Q: The target is a STAS/SEC14 domain-containing protein from Cytophagales, possibly just one domain of it: MEDTIVLYEDTHLKSTFFTTKKYILNYWTGSGFLTDELFKEGMTGVAKAALEHDAKGILVNTLKFDLPISPELQQWYNENIVPMHLAAGITRMAFLLTDDFYAQLSIEQTMAEQQAKAQVTQYFNDYAKAEQWLMAPDSGLL

The starting binder is an antibody Fv, numbered sequentially along each chain: VH: EVQLVESGGGLIQPGGSLRLSCVVSGFTFNSYKLSWIRQAPGKGLEWVSVIYSSGSTLYADSVKGRFTISRDSSQNTLYLQMNSLRAEDTAVYYCARITRSSAAWGQGTLVTVSS VL: DIQMTQSPSPLSASVGDRVTITCQASQDIDILLNWYQQKPGKAPKLLIHDATSLQAGVPSRFSGSGSGTDFTFTISSLQPEDIATYYCQQLFSFPQTFGGGTKVEIK

In silico complex, binder last:
Amino acid sequence: MEDTIVLYEDTHLKSTFFTTKKYILNYWTGSGFLTDELFKEGMTGVAKAALEHDAKGILVNTLKFDLPISPELQQWYNENIVPMHLAAGITRMAFLLTDDFYAQLSIEQTMAEQQAKAQVTQYFNDYAKAEQWLMAPDSGLL
Amino acid sequence: EVQLVESGGGLIQPGGSLRLSCVVSGFTFNSYKLSWIRQAPGKGLEWVSVIYSSGSTLYADSVKGRFTISRDSSQNTLYLQMNSLRAEDTAVYYCARITRSSAAWGQGTLVTVSS
Amino acid sequence: DIQMTQSPSPLSASVGDRVTITCQASQDIDILLNWYQQKPGKAPKLLIHDATSLQAGVPSRFSGSGSGTDFTFTISSLQPEDIATYYCQQLFSFPQTFGGGTKVEIK
């Protein structure tokens, strides 16, 4: 089957690298009480492990994720995690959302997608489409 | 065995153009980010550009707008197109594959920009 | 950009001496630091990754320590073949900047 490496695992987060498909799946379990400190620990663990590998992107399964992201936590993520993702070669982030969230976001996101960046974020409500996008040959746009 | 071999260096006048090549072997070409790094004679190492496995690129401010990194995976070759060359671009240019746990460098190719 | 400040430069020592080179980052880079050896006319050779981890085939007289912003590279007993310039490089973010280098010479 698909070769995988577990990059990080605790009660709240399991991160798996698909070595042939060249993406990381971050699965938020919804188990236990997720705190800012546990979020930081998990994100740091994944980012450090990703530096050992050559993943192209990350698929984030947020279907059970329930931690409110404060402005302070977002700033911490941007300053501490995003640089390591980019250093590891990760230029695509796919977020798997519920159908309701996806419907609310999709029109605005589609119109704004044309940014020229080293890292591109895209939202999905279908795992297969997210995976296909992460594996696609790159010109920066699909 | 990972190998990187640069070519295309030479003597050029200011304002001129050169294209450097780096032929690679021993790894899956598009699976890694690849960098150009340069070293002026008697000076230290300076990062120039990277192309990610995704095809995204970054440049040092000193070369942005003048240099273009690219690749041709059918030929296992990394390129650096250098335009509007200046005297301060004089250096040995290396291509490199640098991961967290390894670094493979080519032998370098000398670019001299002089009138 | 992350500035890497390396010292001393240059350094003279006798065969058998303990040689210490330091590198200071302008911000916390965790352990994401490489040490290279470069001999004249050659490309840099990676000796140490992750601040402390020796590459295969690198003699045990070479070592590295540190984390965060302060890093140290040590040659426990300098040998004649260790004459080279040594560089640190941070891998935390692009540009993945280098220290200024330390040329090690035998007295």
């Amino acid at each position: 089957m698909e070769d995988t490496i577990v990059l990080y695992e605790d009660t709240h987060l399991k991160s798996t690298f698909f070595t042939t498909k060249k993406y990381i799946l971050n699965y938020w379990t919804g188990s236990g009480f997720l705190t800012d400190e546990l979020f930081k620990e998990g994100m740091t663990g994944v980012a450090k492990a990703a530096l050992e590998h050559d993943a192209k992107g990350i698929l984030v399964n947020t279907l059970k994720f329930d931690l409110p992201i404060s402005p302070e936590l977002q700033q911490w993520y941007n300053e501490n995690i995003v640089p390591m993702h980019l250093a590891a070669g990760i230029t695509r982030m796919a977020f798997l959302l519920t159908d309701d969230f996806y419907a609310q976001l999709s029109i605005e996101q589609t119109m704004a997608e044309q940014q020229a960046k080293a890292q591109v974020t895209q939202y999905f409500n279908d795992y297969a489409k997210a995976e296909q996008w992460l594996m696609a040959p790159d010109s920066g746009l699909l | 065995e990972v190998q990187l071999v640069e070519s295309g260096g030479g003597l050029i006048q200011p304002g001129g153009s050169l294209r450097l090549s780096c032929v690679v072997s021993g790894f899956t070409f598009n699976s890694y980010k690849l960098s150009w790094i340069r070293q002026a004679p008697g000076k230290g190492l300076e990062w120039v550009s990277v192309i990610y496995s995704s095809g995204s690129t970054l440049y040092a401010d000193s070369v942005k707008g003048r240099f273009t990194i690219s690749r041709d995976s059918s030929q296992n070759t990394l390129y650096l197109q250098m335009n509007s060359l200046r005297a301060e671009d004089t250096a040995v240019y290396y291509c490199a594959r640098i991961t967290r746990s390894s670094a493979a460098w080519g032998q370098g190719t000398l670019v001299t920009v002089s009138s | 950009d992350i500035q890497m400040t390396q010292s001393p430069s240059p350094l003279s020592a006798s065969v058998g001496d303990r040689v210490t080179i330091t590198c200071q980052a302008s911000q916390d880079i965790d352990i994401l630091l490489n040490w290279y050896q470069q001999k004249p006319g050659k490309a840099p050779k990676l000796l140490i990754h992750d601040a402390t981890s020796l590459q295969a085939g690198v003699p045990s007289r070479f070592s590295g320590s540190g984390s965060g912003t302060d890093f140290t590279f040590t040659i426990s007993s300098l040998q004649p073949e260790d004459i080279a310039t040594y560089y640190c490089q941070q891998l935390f973010s692009f540009p993945q900047t280098f220290g200024g280098g330390t040329k090690v010479e035998i007295k």

Where does it sit?

A: It spans two helical stretches of the target, around K48 to E52 and P83 to A87, and nearby loop residues including K56, G89 and T91. All structures and outcomes here are computed predictions, so real binding may differ.

Q: What does the first step, VH S31L, do?

A: It is predicted to be deleterious. VH S31, in CDR-H1, has no steady target contact, and the leucine variant cannot be placed reliably, so contacts don't explain the loss. The start remains the running best.

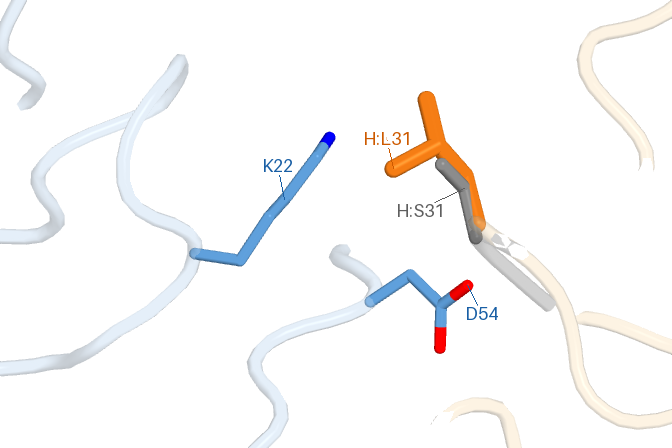
VH S31L overlaid on the earlier pose near target K22 and D54, with the old side chain gray, the new one orange and target residues blue. These views use one predicted model apiece and draw its polar contacts as dashes; only those that persist from model to model count as bonds in the text.

Q: What about VH R100Y with VL F92K?

A: Predicted binding is reduced, and neither edit stays. VH R100 in CDR-H3 lies against target L51 and E52, and VL F92 in CDR-L3 against target P83 and M84. The variant has no dependable pose. Disturbing both helical patches may be responsible, but the edits can't be separated.

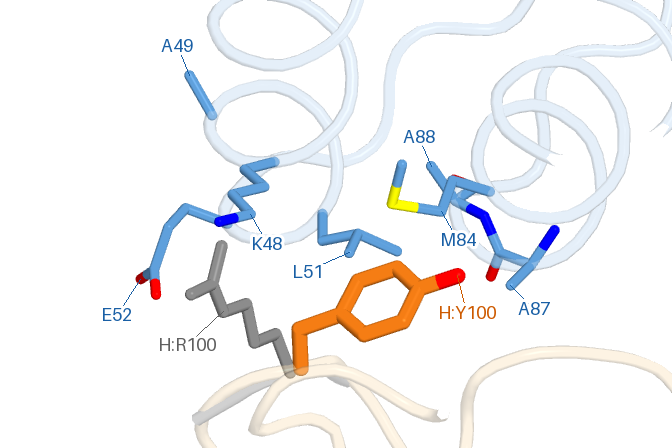
VH R100Y overlaid on the earlier pose near target K48, L51 and E52.

Q: And VH S54A with VH T99R?

A: This pair is predicted to bind far better and becomes the running best. In CDR-H2, VH A54 gives up serine's hydrogen bond to target T91. In CDR-H3, where threonine has no steady contact, VH R99 forms a salt bridge with target D54 and hydrogen-bonds to the target E52 backbone. VH S101 also gains a bond to that glutamate. Positive charge plausibly suits this acidic patch, though neither edit is tested alone.

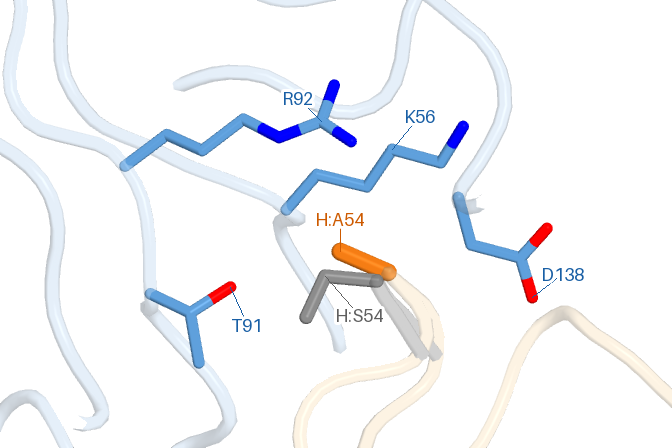
VH S54A with target K56, T91, R92 and D138.

Q: What happens on adding VH Y52L?

A: The modelled interaction gets much stronger, so the edit is kept. The CDR-H2 tyrosine touches target L86, G89 and T91 and hydrogen-bonds to the L86 backbone, while leucine keeps only G89. Elsewhere, the backbones of VH S31 and K33 gain bonds to target K22 and D54 respectively, and VH L58 shifts from target A118 to L86, although VH R99 loses its bridge to target D54. The smaller side chain may let the loops settle better.

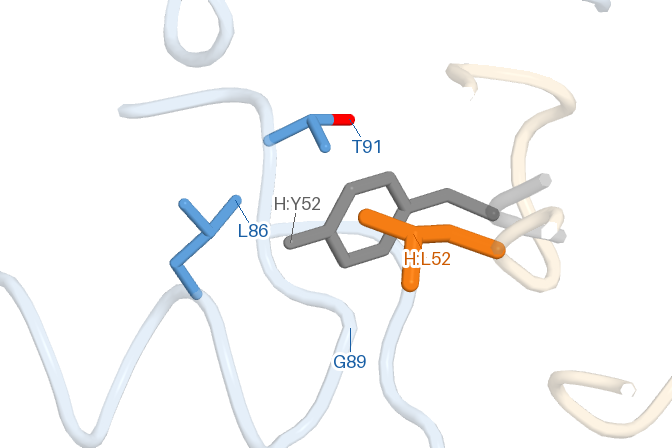
VH Y52L with target L86, G89 and T91.

Q: How do VH S56Y and VH R99G fare together?

A: Their predicted effect is negative, and both are dropped. VH position 56 trades a backbone hydrogen bond to target D138 for packing against A118. VH G99 loses arginine's hydrogen bond and salt bridge to target E52, and VH S101 loses its backbone bond there too. The new packing probably cannot repay these polar losses.

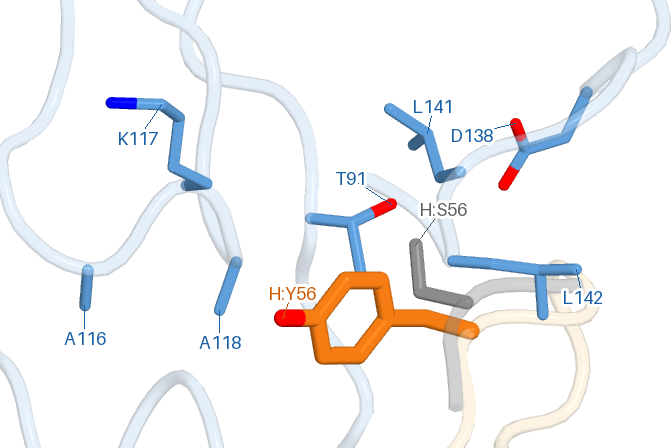
VH S56Y with target T91, A118 and D138.

Q: What of VH Y32F with VH R100G?

A: Predicted binding is greatly reduced, so the running best stands. Either ring at VH 32 rests against target D54, but neighbouring VH K33 loses its bonds to that aspartate. VH R100 lies along target K48, L51 and E52, whereas glycine offers only a backbone hydrogen bond to L51. Lost packing, a looser CDR-H3 or a disturbed CDR-H1 could each contribute.

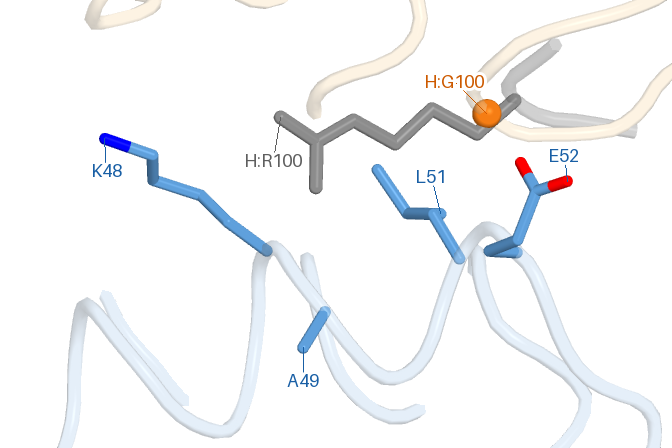
VH R100G with target K48, A49, L51 and E52.

Q: And VH Y32T with VH K33R?

A: The pair is predicted to be beneficial and joins the running best. VH T32 hydrogen-bonds to target D54, where tyrosine only packs. VH R33 keeps lysine's bonds to target D54 and A87, adds hydrogen bonds to the backbones of L51, H53 and A88, and lies against A88 and G89. Arginine's broad, donor-rich tip seems suited to linking the two helix ends, although the gain belongs to the pair.

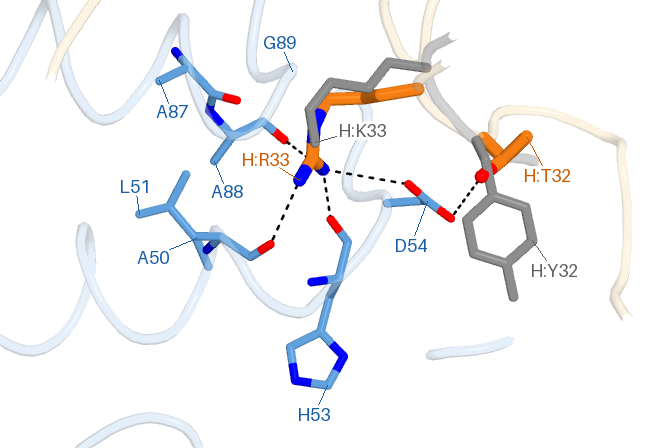
VH K33R and Y32T with target L51, H53, D54, A87 and A88.

Q: What does VH R100Y do alone in this background?

A: It is predicted to bind worse and is set aside. Tyrosine keeps the contacts with target L51 and E52 but loses arginine's packing and hydrogen bond at target K48, and VL L32 loses touch with that lysine too. Arginine's reach apparently outweighs the cost of a nearby like charge.

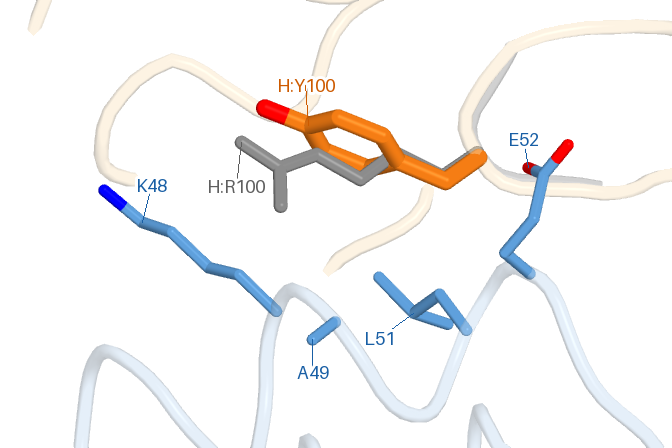
VH R100Y with target K48, A49, L51 and E52.

Q: How about VH S31D with VH R33P?

A: The predicted effect is strongly negative, and neither is kept. VH S31 only grazes target D54 and K56, while VH R33 links both helix ends. No trustworthy pose emerges for the variant. Proline lacks both arginine's side-chain donors and a backbone NH, and the new aspartate might repel target D54.

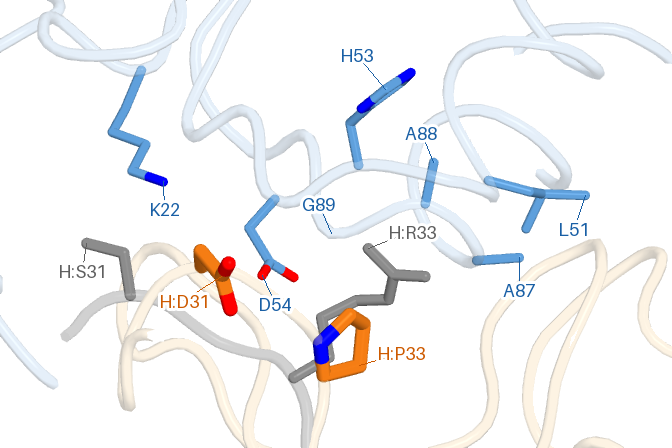
VH R33P and S31D overlaid on the earlier pose near target K22, D54 and A87.

Q: What follows from VH T32Y with VL I31T?

A: Predicted binding is essentially unchanged, as is the running best. VH position 32 returns from hydrogen bonding to packing against target D54, and VH R33 loses its backbone bond there. In CDR-L1, VL T31 turns a glancing contact with target K48 into a hydrogen bond. The gain and losses may cancel.

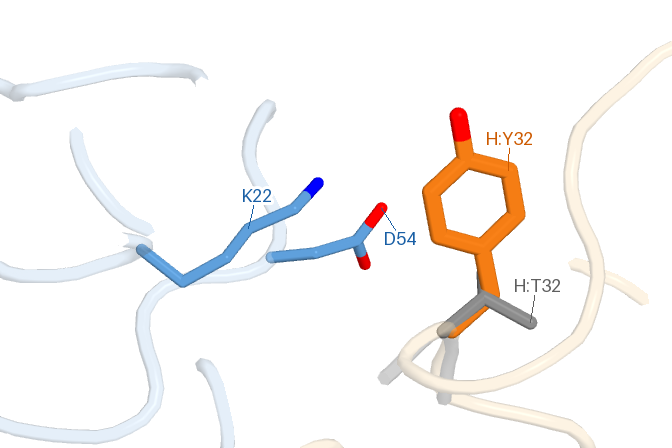
VH T32Y with target K22 and D54.

Q: And VL F92G with VL S93D?

A: The modelled interaction gets weaker, so both are discarded. VL F92 covers target N80, P83 and M84, a surface glycine hardly reaches. VL D93 meets target P83 more closely than serine does, but probably cannot replace a ring on this largely nonpolar patch.

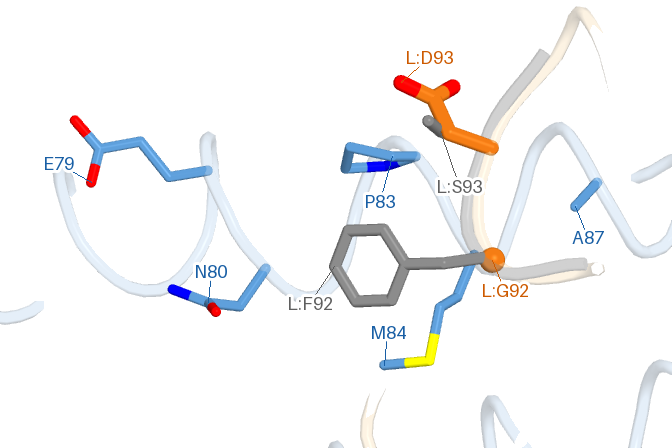
VL F92G and S93D with target N80, P83 and M84.

Q: What does VH G55S do?

A: It is predicted to be neutral and isn't adopted. Glycine only brushes target D138 and G140, while serine hydrogen-bonds to D138 through backbone and side chain. However, VH S53 loses its contacts with target A55 and K56, and VH R33 its backbone bond to target D54, which may offset the gain.

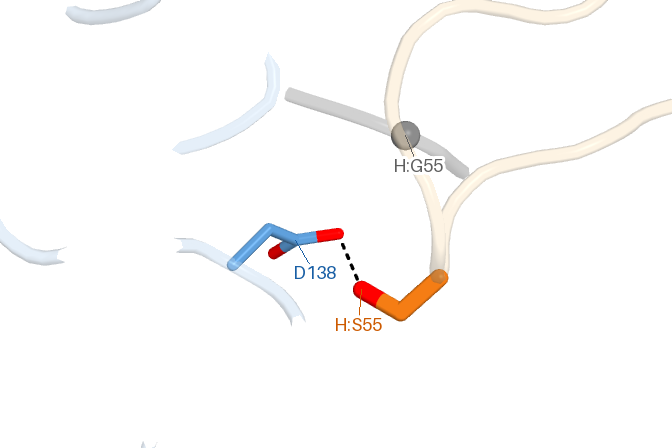
VH G55S near target D138, with the old binder overlaid on the new pose.

Q: What about VH L52I with VL F94L?

A: Predicted binding stays about the same, and the running best holds. VH I52 still meets target G89 but exchanges L86 for L142. VL L94 covers target L86 and A87 just as phenylalanine does. Both positions seem to tolerate these hydrophobic swaps, at least together.

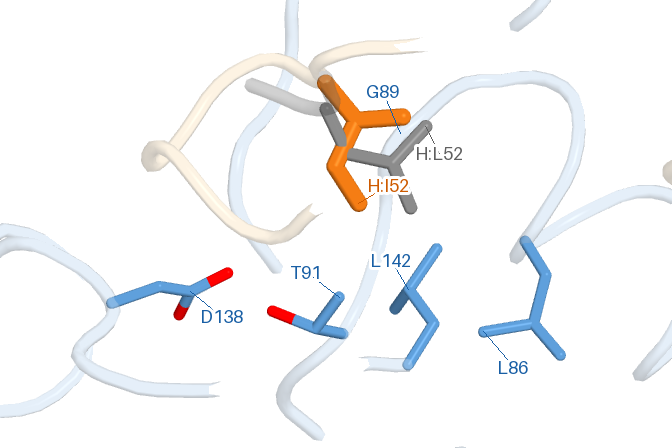
VH L52I with target L86, G89 and L142.

Q: And VH S53K with VL D30G?

A: This step is predicted to bind far worse and is rejected. Beforehand, VH S53 hydrogen-bonds to the target A55 backbone and touches K56, while VL D30 forms a salt bridge with target K48. The variant docks differently, with VH K53 pairing with target D100 and VL G30 skimming target Y123. Placing lysine beside target K56 while removing a charge pair may destabilise the earlier pose.

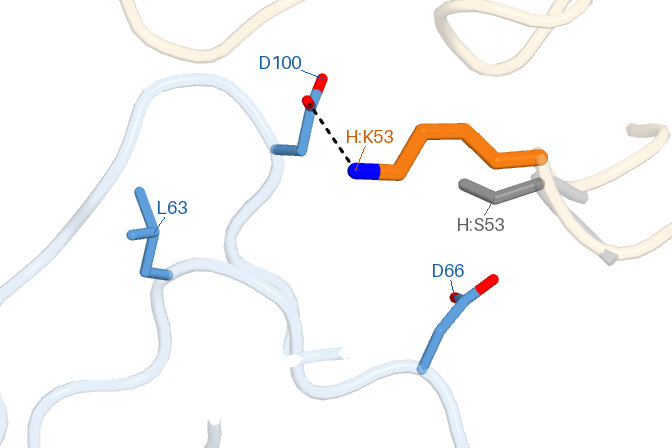
VH S53K near target L63, D66 and D100, with the old binder overlaid on the new pose.

Q: Which design is best overall?

A: The one carrying VH Y32T, K33R, Y52L, S54A and T99R, with VL unchanged. Its interface is confidently modelled, and it is predicted to bind far better than the start: VH: EVQLVESGGGLIQPGGSLRLSCVVSGFTFNSTRLSWIRQAPGKGLEWVSVILSAGSTLYADSVKGRFTISRDSSQNTLYLQMNSLRAEDTAVYYCARIRRSSAAWGQGTLVTVSS VL: DIQMTQSPSPLSASVGDRVTITCQASQDIDILLNWYQQKPGKAPKLLIHDATSLQAGVPSRFSGSGSGTDFTFTISSLQPEDIATYYCQQLFSFPQTFGGGTKVEIK

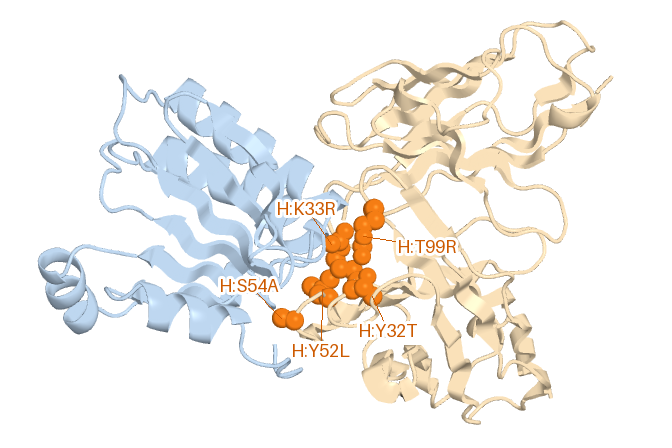
The final complex, with the target pale blue, the binder pale orange and side chains that differ from the start as orange spheres.

Q: What does this target want from a binder?

A: The predictions favor positive charge and hydrogen-bond donors around target E52 and D54, supplied by VH R33, R97 and R99, with R33 also bonding to the backbone at both helix ends. They prefer arginine to tyrosine at VH 100, along target K48 to E52, and an aliphatic side chain to tyrosine at VH 52, over target G89.

They also favor hydrophobic cover for target P83 to A87, from VL F92 and either phenylalanine or leucine at VL 94. Near the target's lysines, they favor keeping small, polar VH S53 and acidic VL D30.

They argue against glycine in place of contacting side chains, proline at VH 33, and lysine at VH 53 or VL 92, though those warnings come from paired edits. Leucine at VH 31 is disfavored on its own. An added hydrogen bond need not improve predicted binding when neighbouring contacts are lost.